# Design review: a nanobody against a predicted Zymobacter pyrophosphatase

## The starting design and how it sat

The starting design was a 124-residue nanobody (VHH) directed at a predicted pyrophosphatase from Zymobacter. All structures and outcomes described here were computed, and none was measured.

Starting nanobody: QVQLVESVGGLVQPGDSLRLSCAASGPTRRPLFMAWFRQVPGKEREFVSHIDVTGTTNYADSVEGRFTISRDSAKRTVYLQMNTLAPEDTAAYYCAAATTISSPPNLLKYVDSWGQGTLVTVSS

Target, possibly one domain of the protein: MGHTMKTNALCKGLALTALLSMAPLAQAAENWFLPQGSLACLTPESFEVQRKLVTQNKHEIAEDCGTTKERFIVNILQYSFFSGSHVKVLENGVELWVFSSTLDK

Co-folded model of the target and the binder:
């Protein structure tokens, strides 16, 4: 009495391998918003000058700082709760230093 | 508002080079962006090139590889080196400055100051 062919088990021996695979932990970039009219600086040095002016209750805009003319979608490159954030504008790749309180989620 | 003063243009032959300069003066902060535009009579003013305080540059497709924008260390003077000039480059060239942040496609909209323009003629 012959039995059935034994060909149906060939591809099932890799379940343990799938459980042991190490996928890299991917971290999705969060989209934040920089409103129109936000104060932004083009360098970290200019932002520090601007931060000191604001701390002194002065309204001047420092060298290499300006206001945004449109709302931007940004990625945060470096966040600081109490000071400035380093962000990158998605549309044009421009990097800005802004007061962290200016950013919207 | 800054005053922008362009160098004298010129009449040149095809294949020649020219260098334009533009100096920003006045009591205000230096511009965040300086740019060159050009205009042929009867047409809209078109973007040529810009540079910002960080040294980031951008060029129109029609001039990329032939024209080079640069600036001095004080970031108040911008230069346009124009190589391999052709009759199609004949135009009035305008220096422009902006003190606000916008995307590059919209830069014309946010220019704060314009120079008087300088004529570059490439003979045909």
């Amino acid at each position: 009495m012959g039995h059935t062919m034994k060909t149906n088990a060939l591809c099932k021996g890799l379940a343990l391998t799938a459980l042991l695979s190490m996928a890299p932990l991917a971290q999705a970039a969060e989209n934040w918003f920089l409103p129109q009219g936000s104060l932004a600086c083009l360098t970290p040095e200019s932002f520090e000058v601007q931060r000191k002016l604001v701390t002194q209750n002065k309204h001047e805009i420092a060298e290499d700082c300006g206001t945004t003319k449109e709302r931007f979608i940004v990625n945060i490159l470096q966040y600081s709760f109490f000071s400035g954030s380093h962000v990158k504008v998605l549309e044009n790749g421009v990097e800005l230093w802004v007061f962290s309180s200016t950013l919207d989620k | 508002q800054v005053q922008l003063v362009e160098s004298v243009g010129g009449l040149v032959q095809p294949g020649d080079s020219l260098r334009l300069s533009c100096a920003a003066s006045g009591p205000t902060r230096r511009p965040l962006f300086m740019a060159w535009f050009r205009q042929v009579p009867g047409k809209e003013r078109e973007f040529v090139s810009h540079i910002d305080v960080t040294g980031t540059t951008n060029y129109a497709d029609s001039v990329e590889g032939r024209f080079t924008i640069s600036r001095d260390s004080a970031k108040r003077t911008v230069y346009l080196q124009m190589n391999t000039l052709a009759p199609e480059d004949t135009a009035a060239y305008y220096c422009a400055a902006a003190t606000t942040i916008s995307s590059p496609p919209n830069l014309l909209k946010y220019v704060d100051s314009w120079g008087q323009g300088t004529l570059v003629t490439v003979s045909s």

Numbering is sequential along each chain and follows no antibody scheme. In CDR1, Arg29, Arg30 and Leu32 covered the target's Ile61 to Cys65 stretch, while Leu32 and CDR2's Val53 rested on target Leu42. In CDR3, Ile101 lay among target Ala40, Thr68, Phe72 and Leu96 and paired its backbone with Thr67 and Lys69. Binder Thr100 and Tyr110 leaned on that lysine, and binder Ser103 reached target Glu70 and Glu91.

## The two acidic patches and their surroundings

Introduced into the starting design, V53P produced a predicted loss of binding. The CDR2 valine had rested against target Leu42 and Asp64, and the variant could not be placed reliably. Proline may have distorted the loop that presented this contact.

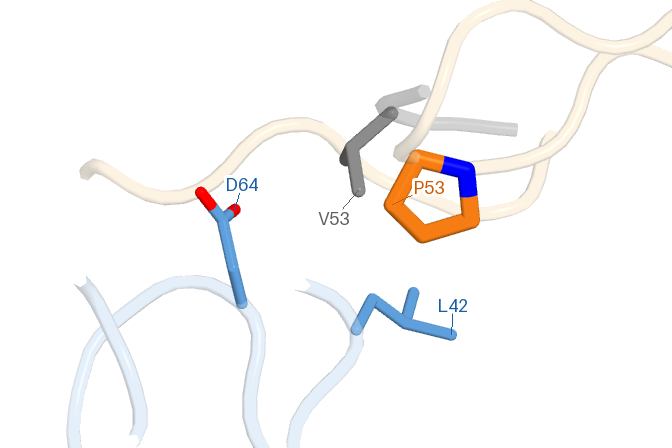
V53P laid onto the earlier pose, with the old side chain gray, the new one orange, and target Leu42 and Asp64 blue. In every panel, a dashed line is a polar contact in that particular model; only those that persist from model to model count as bonds in the text.

Carrying N106R, the nanobody was predicted to bind more strongly, and this variant became the incumbent, the best design so far. The CDR3 asparagine had only grazed target Glu70. Arginine lay against it and formed salt bridges with both Glu70 and Glu91, suggesting that a long, positive side chain suited this acidic pair.

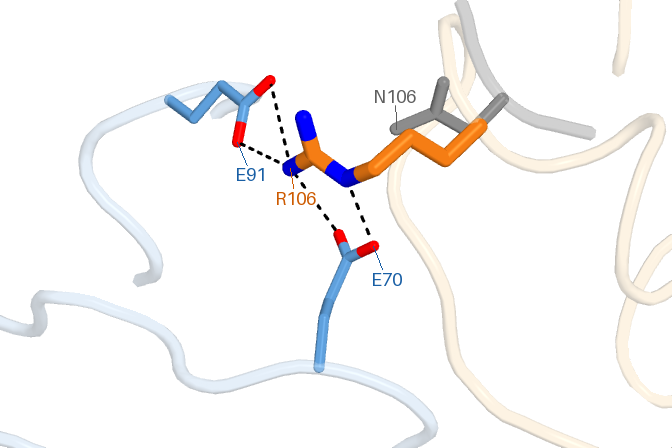
N106R with target Glu70 and Glu91.

Once R29I was introduced, modelled binding became far weaker. Binder Arg29 had lain along target Ile61 and Glu63 and hydrogen-bonded to the Cys65 backbone. Isoleucine offers neither a side-chain donor nor a positive charge, which may explain why no dependable pose emerged.

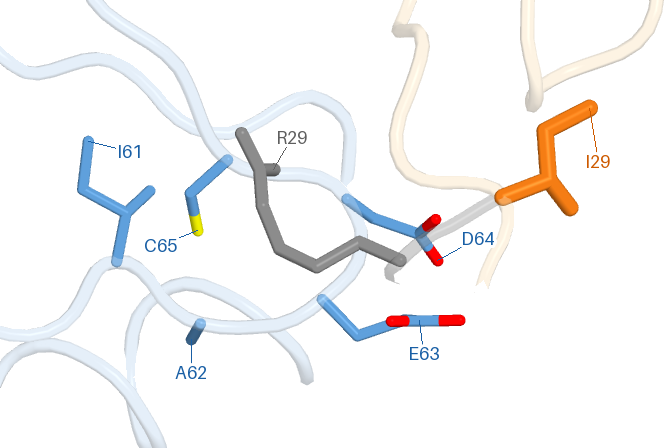
R29I laid onto the earlier pose, beside target Ile61 through Cys65.

The computed effect of S102V was strongly unfavorable. The CDR3 serine had hydrogen-bonded to target Glu70, and with valine the placement became uncertain. A branched, nonpolar group probably fitted this polar spot poorly.

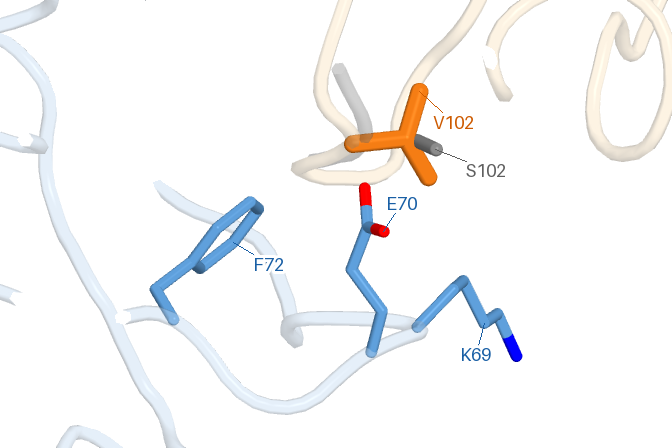
S102V with target Lys69, Glu70 and Phe72.

## CDR3 along the target strand, and CDR1 beside it

Were the binder to take on T100F, the expected result would be a large loss of binding. Binder Thr100 had leaned on target Lys69, and the variant found no convincing pose. The ring may have crowded the neighboring backbone pairing.

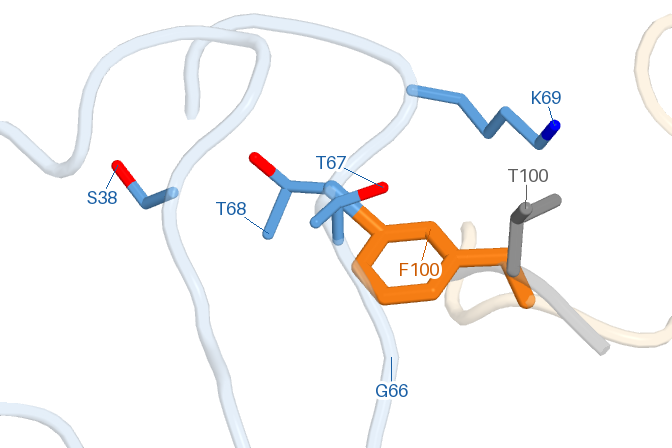
T100F with target Ser38 and Gly66 through Lys69.

In the incumbent, T99N produced a predicted gain in binding and was carried forward. Both residues only brushed target Gly66, so the local contacts did not explain it. Elsewhere, binder Phe33 and Thr56 settled onto target Val94 and binder Asn58 hydrogen-bonded to the target's Asn92 backbone, while binder Arg29 lost its packing against target Ile61.

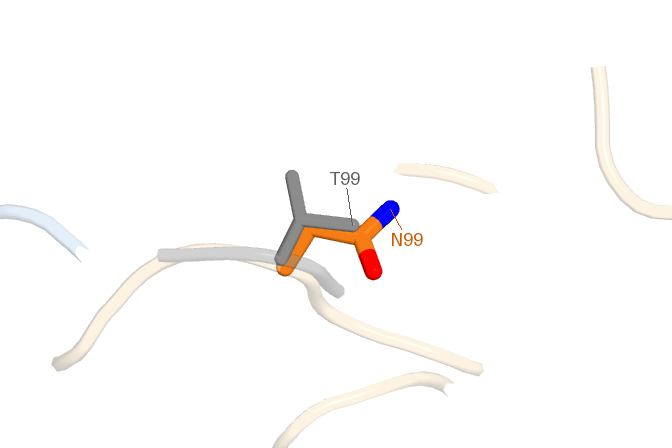
T99N, with no target residue near enough to be drawn.

With I101V, the nanobody was predicted to be a far weaker binder than the incumbent. Valine still touched target Ala40, Thr68 and Leu96, but lost Phe72 and the backbone hydrogen bonds to Thr67 and Lys69. The contacts with target Val94 also disappeared, so removing one carbon seemingly changed how the binder was seated.

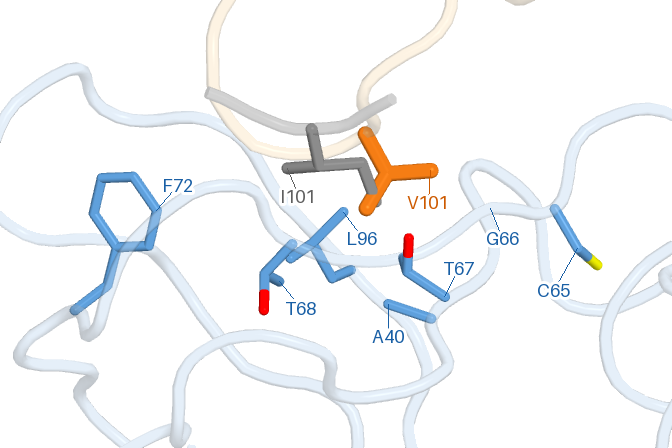
I101V among target Ala40, Thr67, Thr68, Phe72 and Leu96.

After R30N went in, computed binding weakened. The CDR1 arginine had formed salt bridges with target Glu63 and Asp64, whereas asparagine made only a backbone hydrogen bond to Glu63. Lost charge pairing was the likely cost.

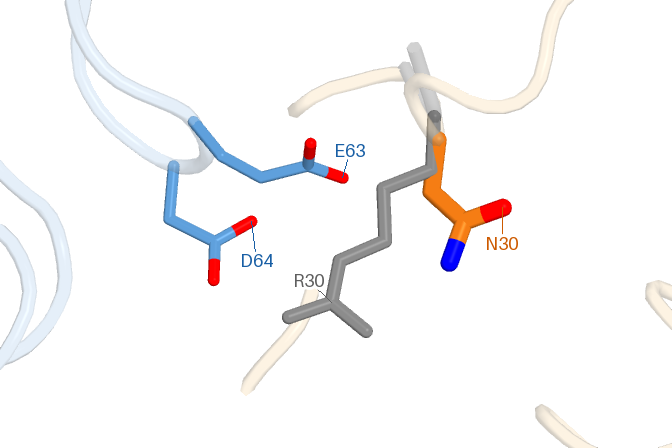
R30N with target Glu63 and Asp64.

The predicted effect of T100L was heavily unfavorable. Threonine's contact with target Lys69 gave way to an unreliable pose. As with phenylalanine, a larger hydrophobic side chain appeared unsuited to this position.

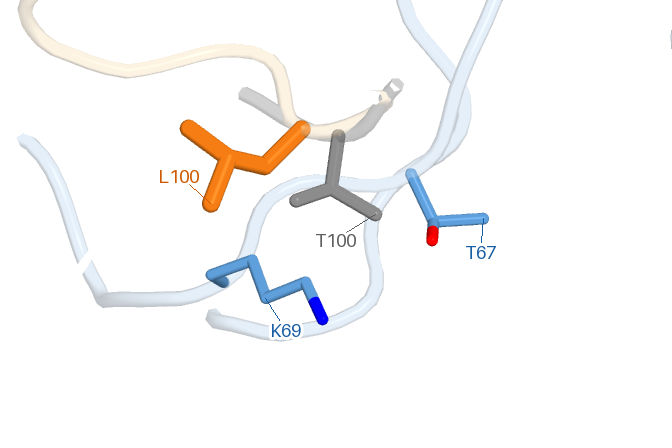
T100L with target Thr67 and Lys69.

## Around target Lys69, Glu91 and Val94

Taking on S103L would be expected to cost much of the binding. Leucine kept the backbone hydrogen bond to target Glu70 but traded serine's bond to Glu91 for packing against Phe72, Glu91 and Asn92. Binder Phe33 also shifted from target Val94 to Leu42. Covering an acidic patch with a nonpolar group may have outweighed the added packing.

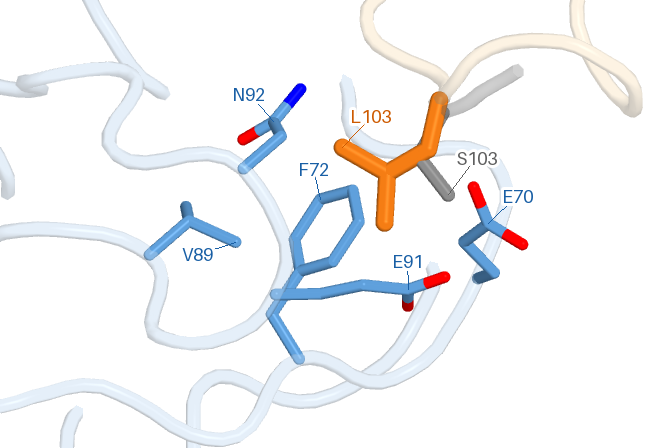
S103L with target Glu70, Phe72, Glu91 and Asn92.

Placed in the incumbent, Y110N produced a large predicted loss of binding. The CDR3 tyrosine had rested on target Lys69, while asparagine held no lasting contact. Packing on target Val94 and the hydrogen bond to Asn92 also went, suggesting that the ring steadied the wider interface.

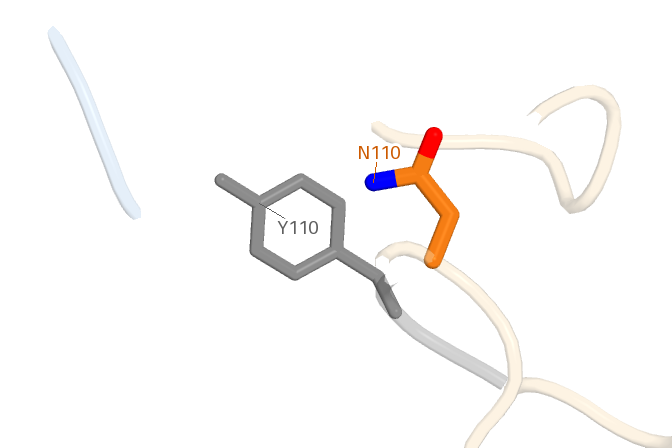
Y110N, with the old binder laid onto the new pose and no target residue near enough to be drawn.

Carrying F33L, the binder was modelled as far weaker. Leucine failed to maintain the CDR1 ring's contact with target Val94, and binder Thr56 and Asn58 lost hold of target Val94 and Asn92, respectively. Phenylalanine probably supported this whole edge.

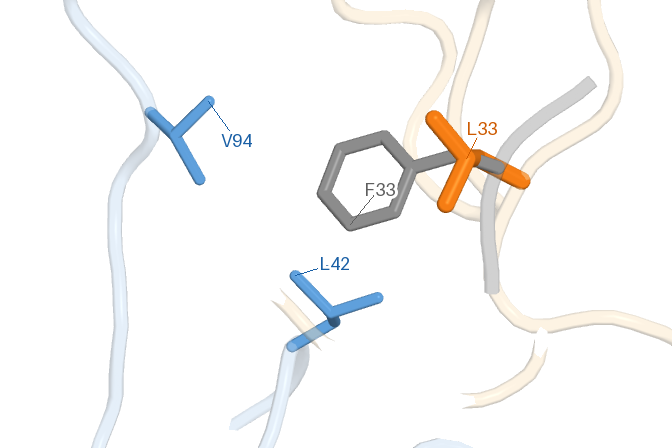
F33L with target Leu42 and Val94.

Once P105S was introduced, predicted binding became tighter, and the replacement was kept. Both proline and serine only skimmed target Glu91, and the hydrogen bonds from binder Ser102 to target Glu70 and from binder Ser103 to target Glu91 were lost. The contacts did not explain the gain, but they suggested that neither bond was essential by itself.

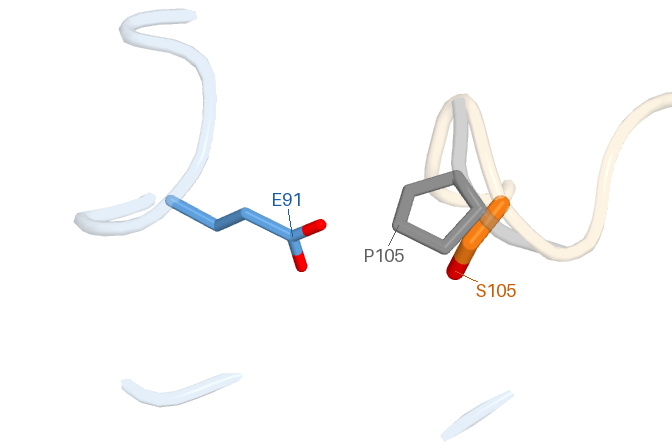
P105S with target Glu91.

## The strand pairing and its flanks

Tried again in this new incumbent, T100L had a sharply unfavorable computed effect. Where threonine had lain against target Lys69, leucine once more left no trustworthy pose. Removing the proline further along CDR3 had apparently not helped to accommodate it.

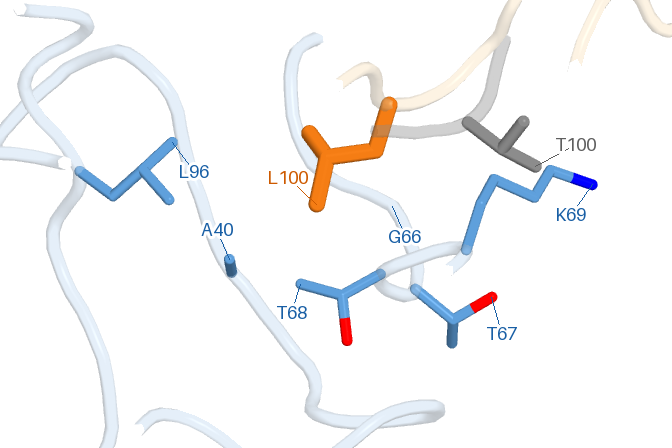
T100L with target Ala40, Gly66 through Lys69, and Leu96.

Were I101S adopted, the predicted result would be a severe loss of binding. Isoleucine had nestled among target Ala40, Thr68, Phe72 and Leu96, and the serine variant could not be placed with confidence. A small polar side chain presumably left this largely hydrophobic site unfilled.

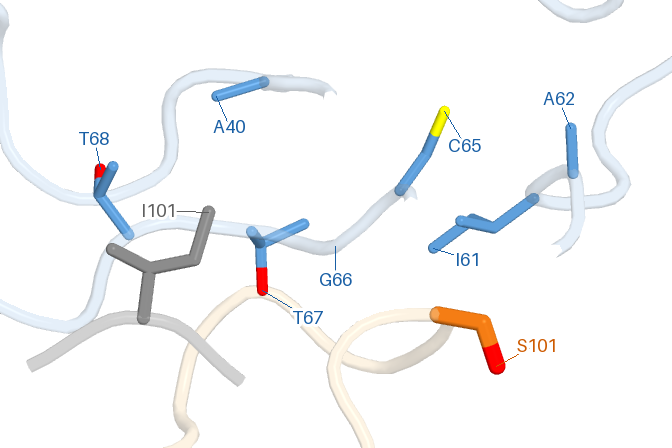
I101S laid onto the earlier pose, near target Ala40 and Cys65 through Thr68.

Added to the incumbent, D52S produced a modelled gain in binding and was retained. The CDR2 aspartate had made glancing contact with target Leu42 and Val94, and serine grazed only Leu42. No new contact explained the gain, though removing a negative charge beside hydrophobic residues may have helped.

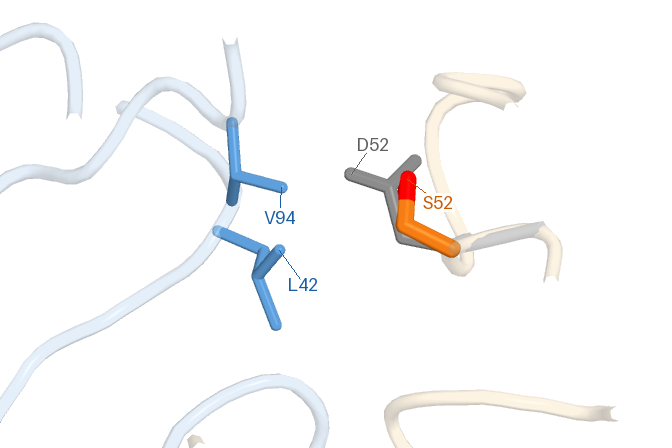
D52S with target Leu42 and Val94.

With S103R, the nanobody was predicted to bind about as well as the incumbent, so serine stayed. Arginine kept the backbone hydrogen bond to target Glu70, added salt bridges to Glu70 and Glu91, and reached Phe72 and the Arg71 backbone. However, binder Arg106 lost its own bridge to target Glu70, so the two binder arginines may have competed for one partner.

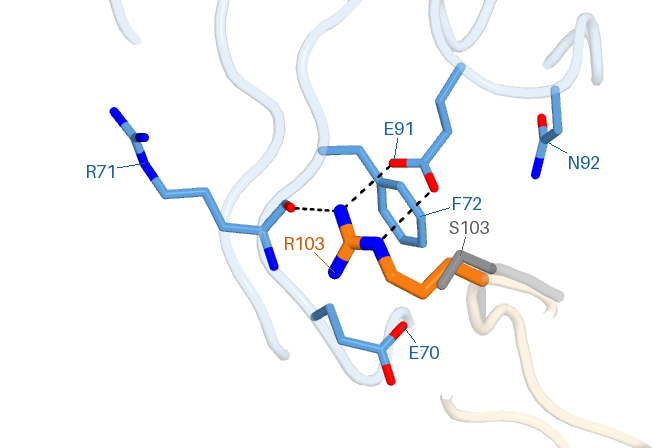
S103R with target Glu70, Arg71, Phe72 and Glu91.

Once I101F was introduced, computed binding became neither clearly tighter nor weaker, and isoleucine remained. The ring lost target Phe72 but reached Leu42, Gly66 and Leu96 and preserved the backbone pairing with Thr67 and Lys69. Set beside the valine result, this suggested that the pairing mattered more than contact with Phe72.

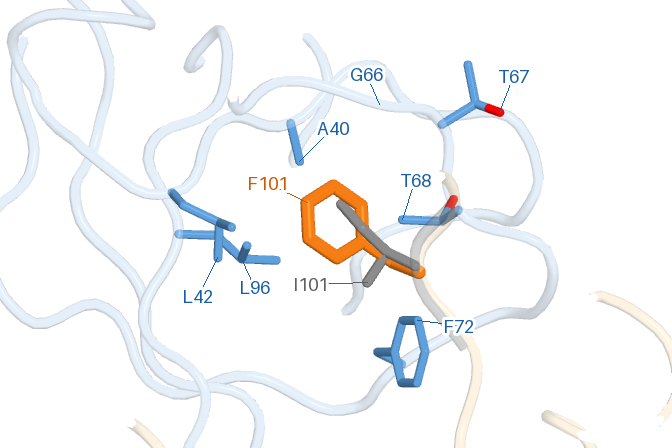
I101F among target Ala40, Leu42, Thr68, Phe72 and Leu96.

The predicted effect of N99Y was essentially null, and it was not kept. Tyrosine, like asparagine, only brushed target Cys65 and Gly66, consistent with a position that did little direct binding.

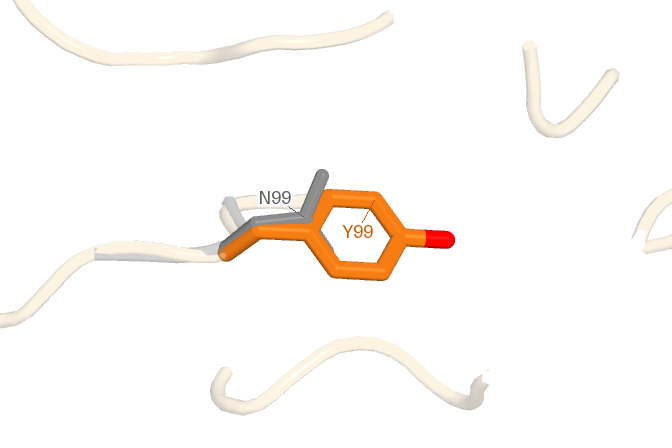
N99Y, with no target residue close enough to be shown.

## The whole interface

The best design carried D52S + T99N + P105S + N106R. It had a confidently modelled interface and was predicted to bind far better than the starting design.

Final nanobody: QVQLVESVGGLVQPGDSLRLSCAASGPTRRPLFMAWFRQVPGKEREFVSHISVTGTTNYADSVEGRFTISRDSAKRTVYLQMNTLAPEDTAAYYCAAANTISSPSRLLKYVDSWGQGTLVTVSS

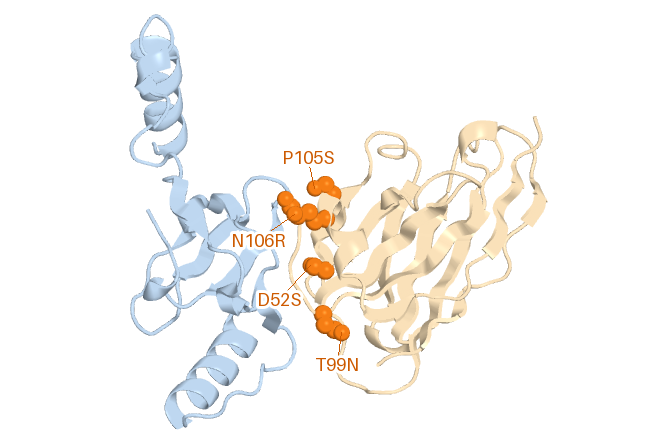
The final complex, with the target pale blue, the binder pale orange, and side chains that differ from the start as orange spheres.

The predictions favored a sizeable hydrophobic residue at binder position 101, isoleucine or phenylalanine, with its backbone paired to target Thr67 and Lys69. They favored arginines at both acidic patches: binder Arg29 and Arg30 near target Glu63 and Asp64, and binder Arg106 at target Glu70. Supporting contacts came from binder Thr100 and Tyr110 on target Lys69, binder Phe33 on target Val94, and binder Val53 on target Leu42. At the margins, serine was preferred at binder positions 52 and 105, and asparagine or tyrosine at 99, although these hardly met the target.

In the binder, the predictions argued against bulky hydrophobic residues at 100, smaller residues at 101, nonpolar replacements at 102 and 103, proline at 53, and giving up the CDR1 arginines or the rings at 33 and 110. A further arginine at 103 brought no expected benefit once binder Arg106 already served that acidic patch.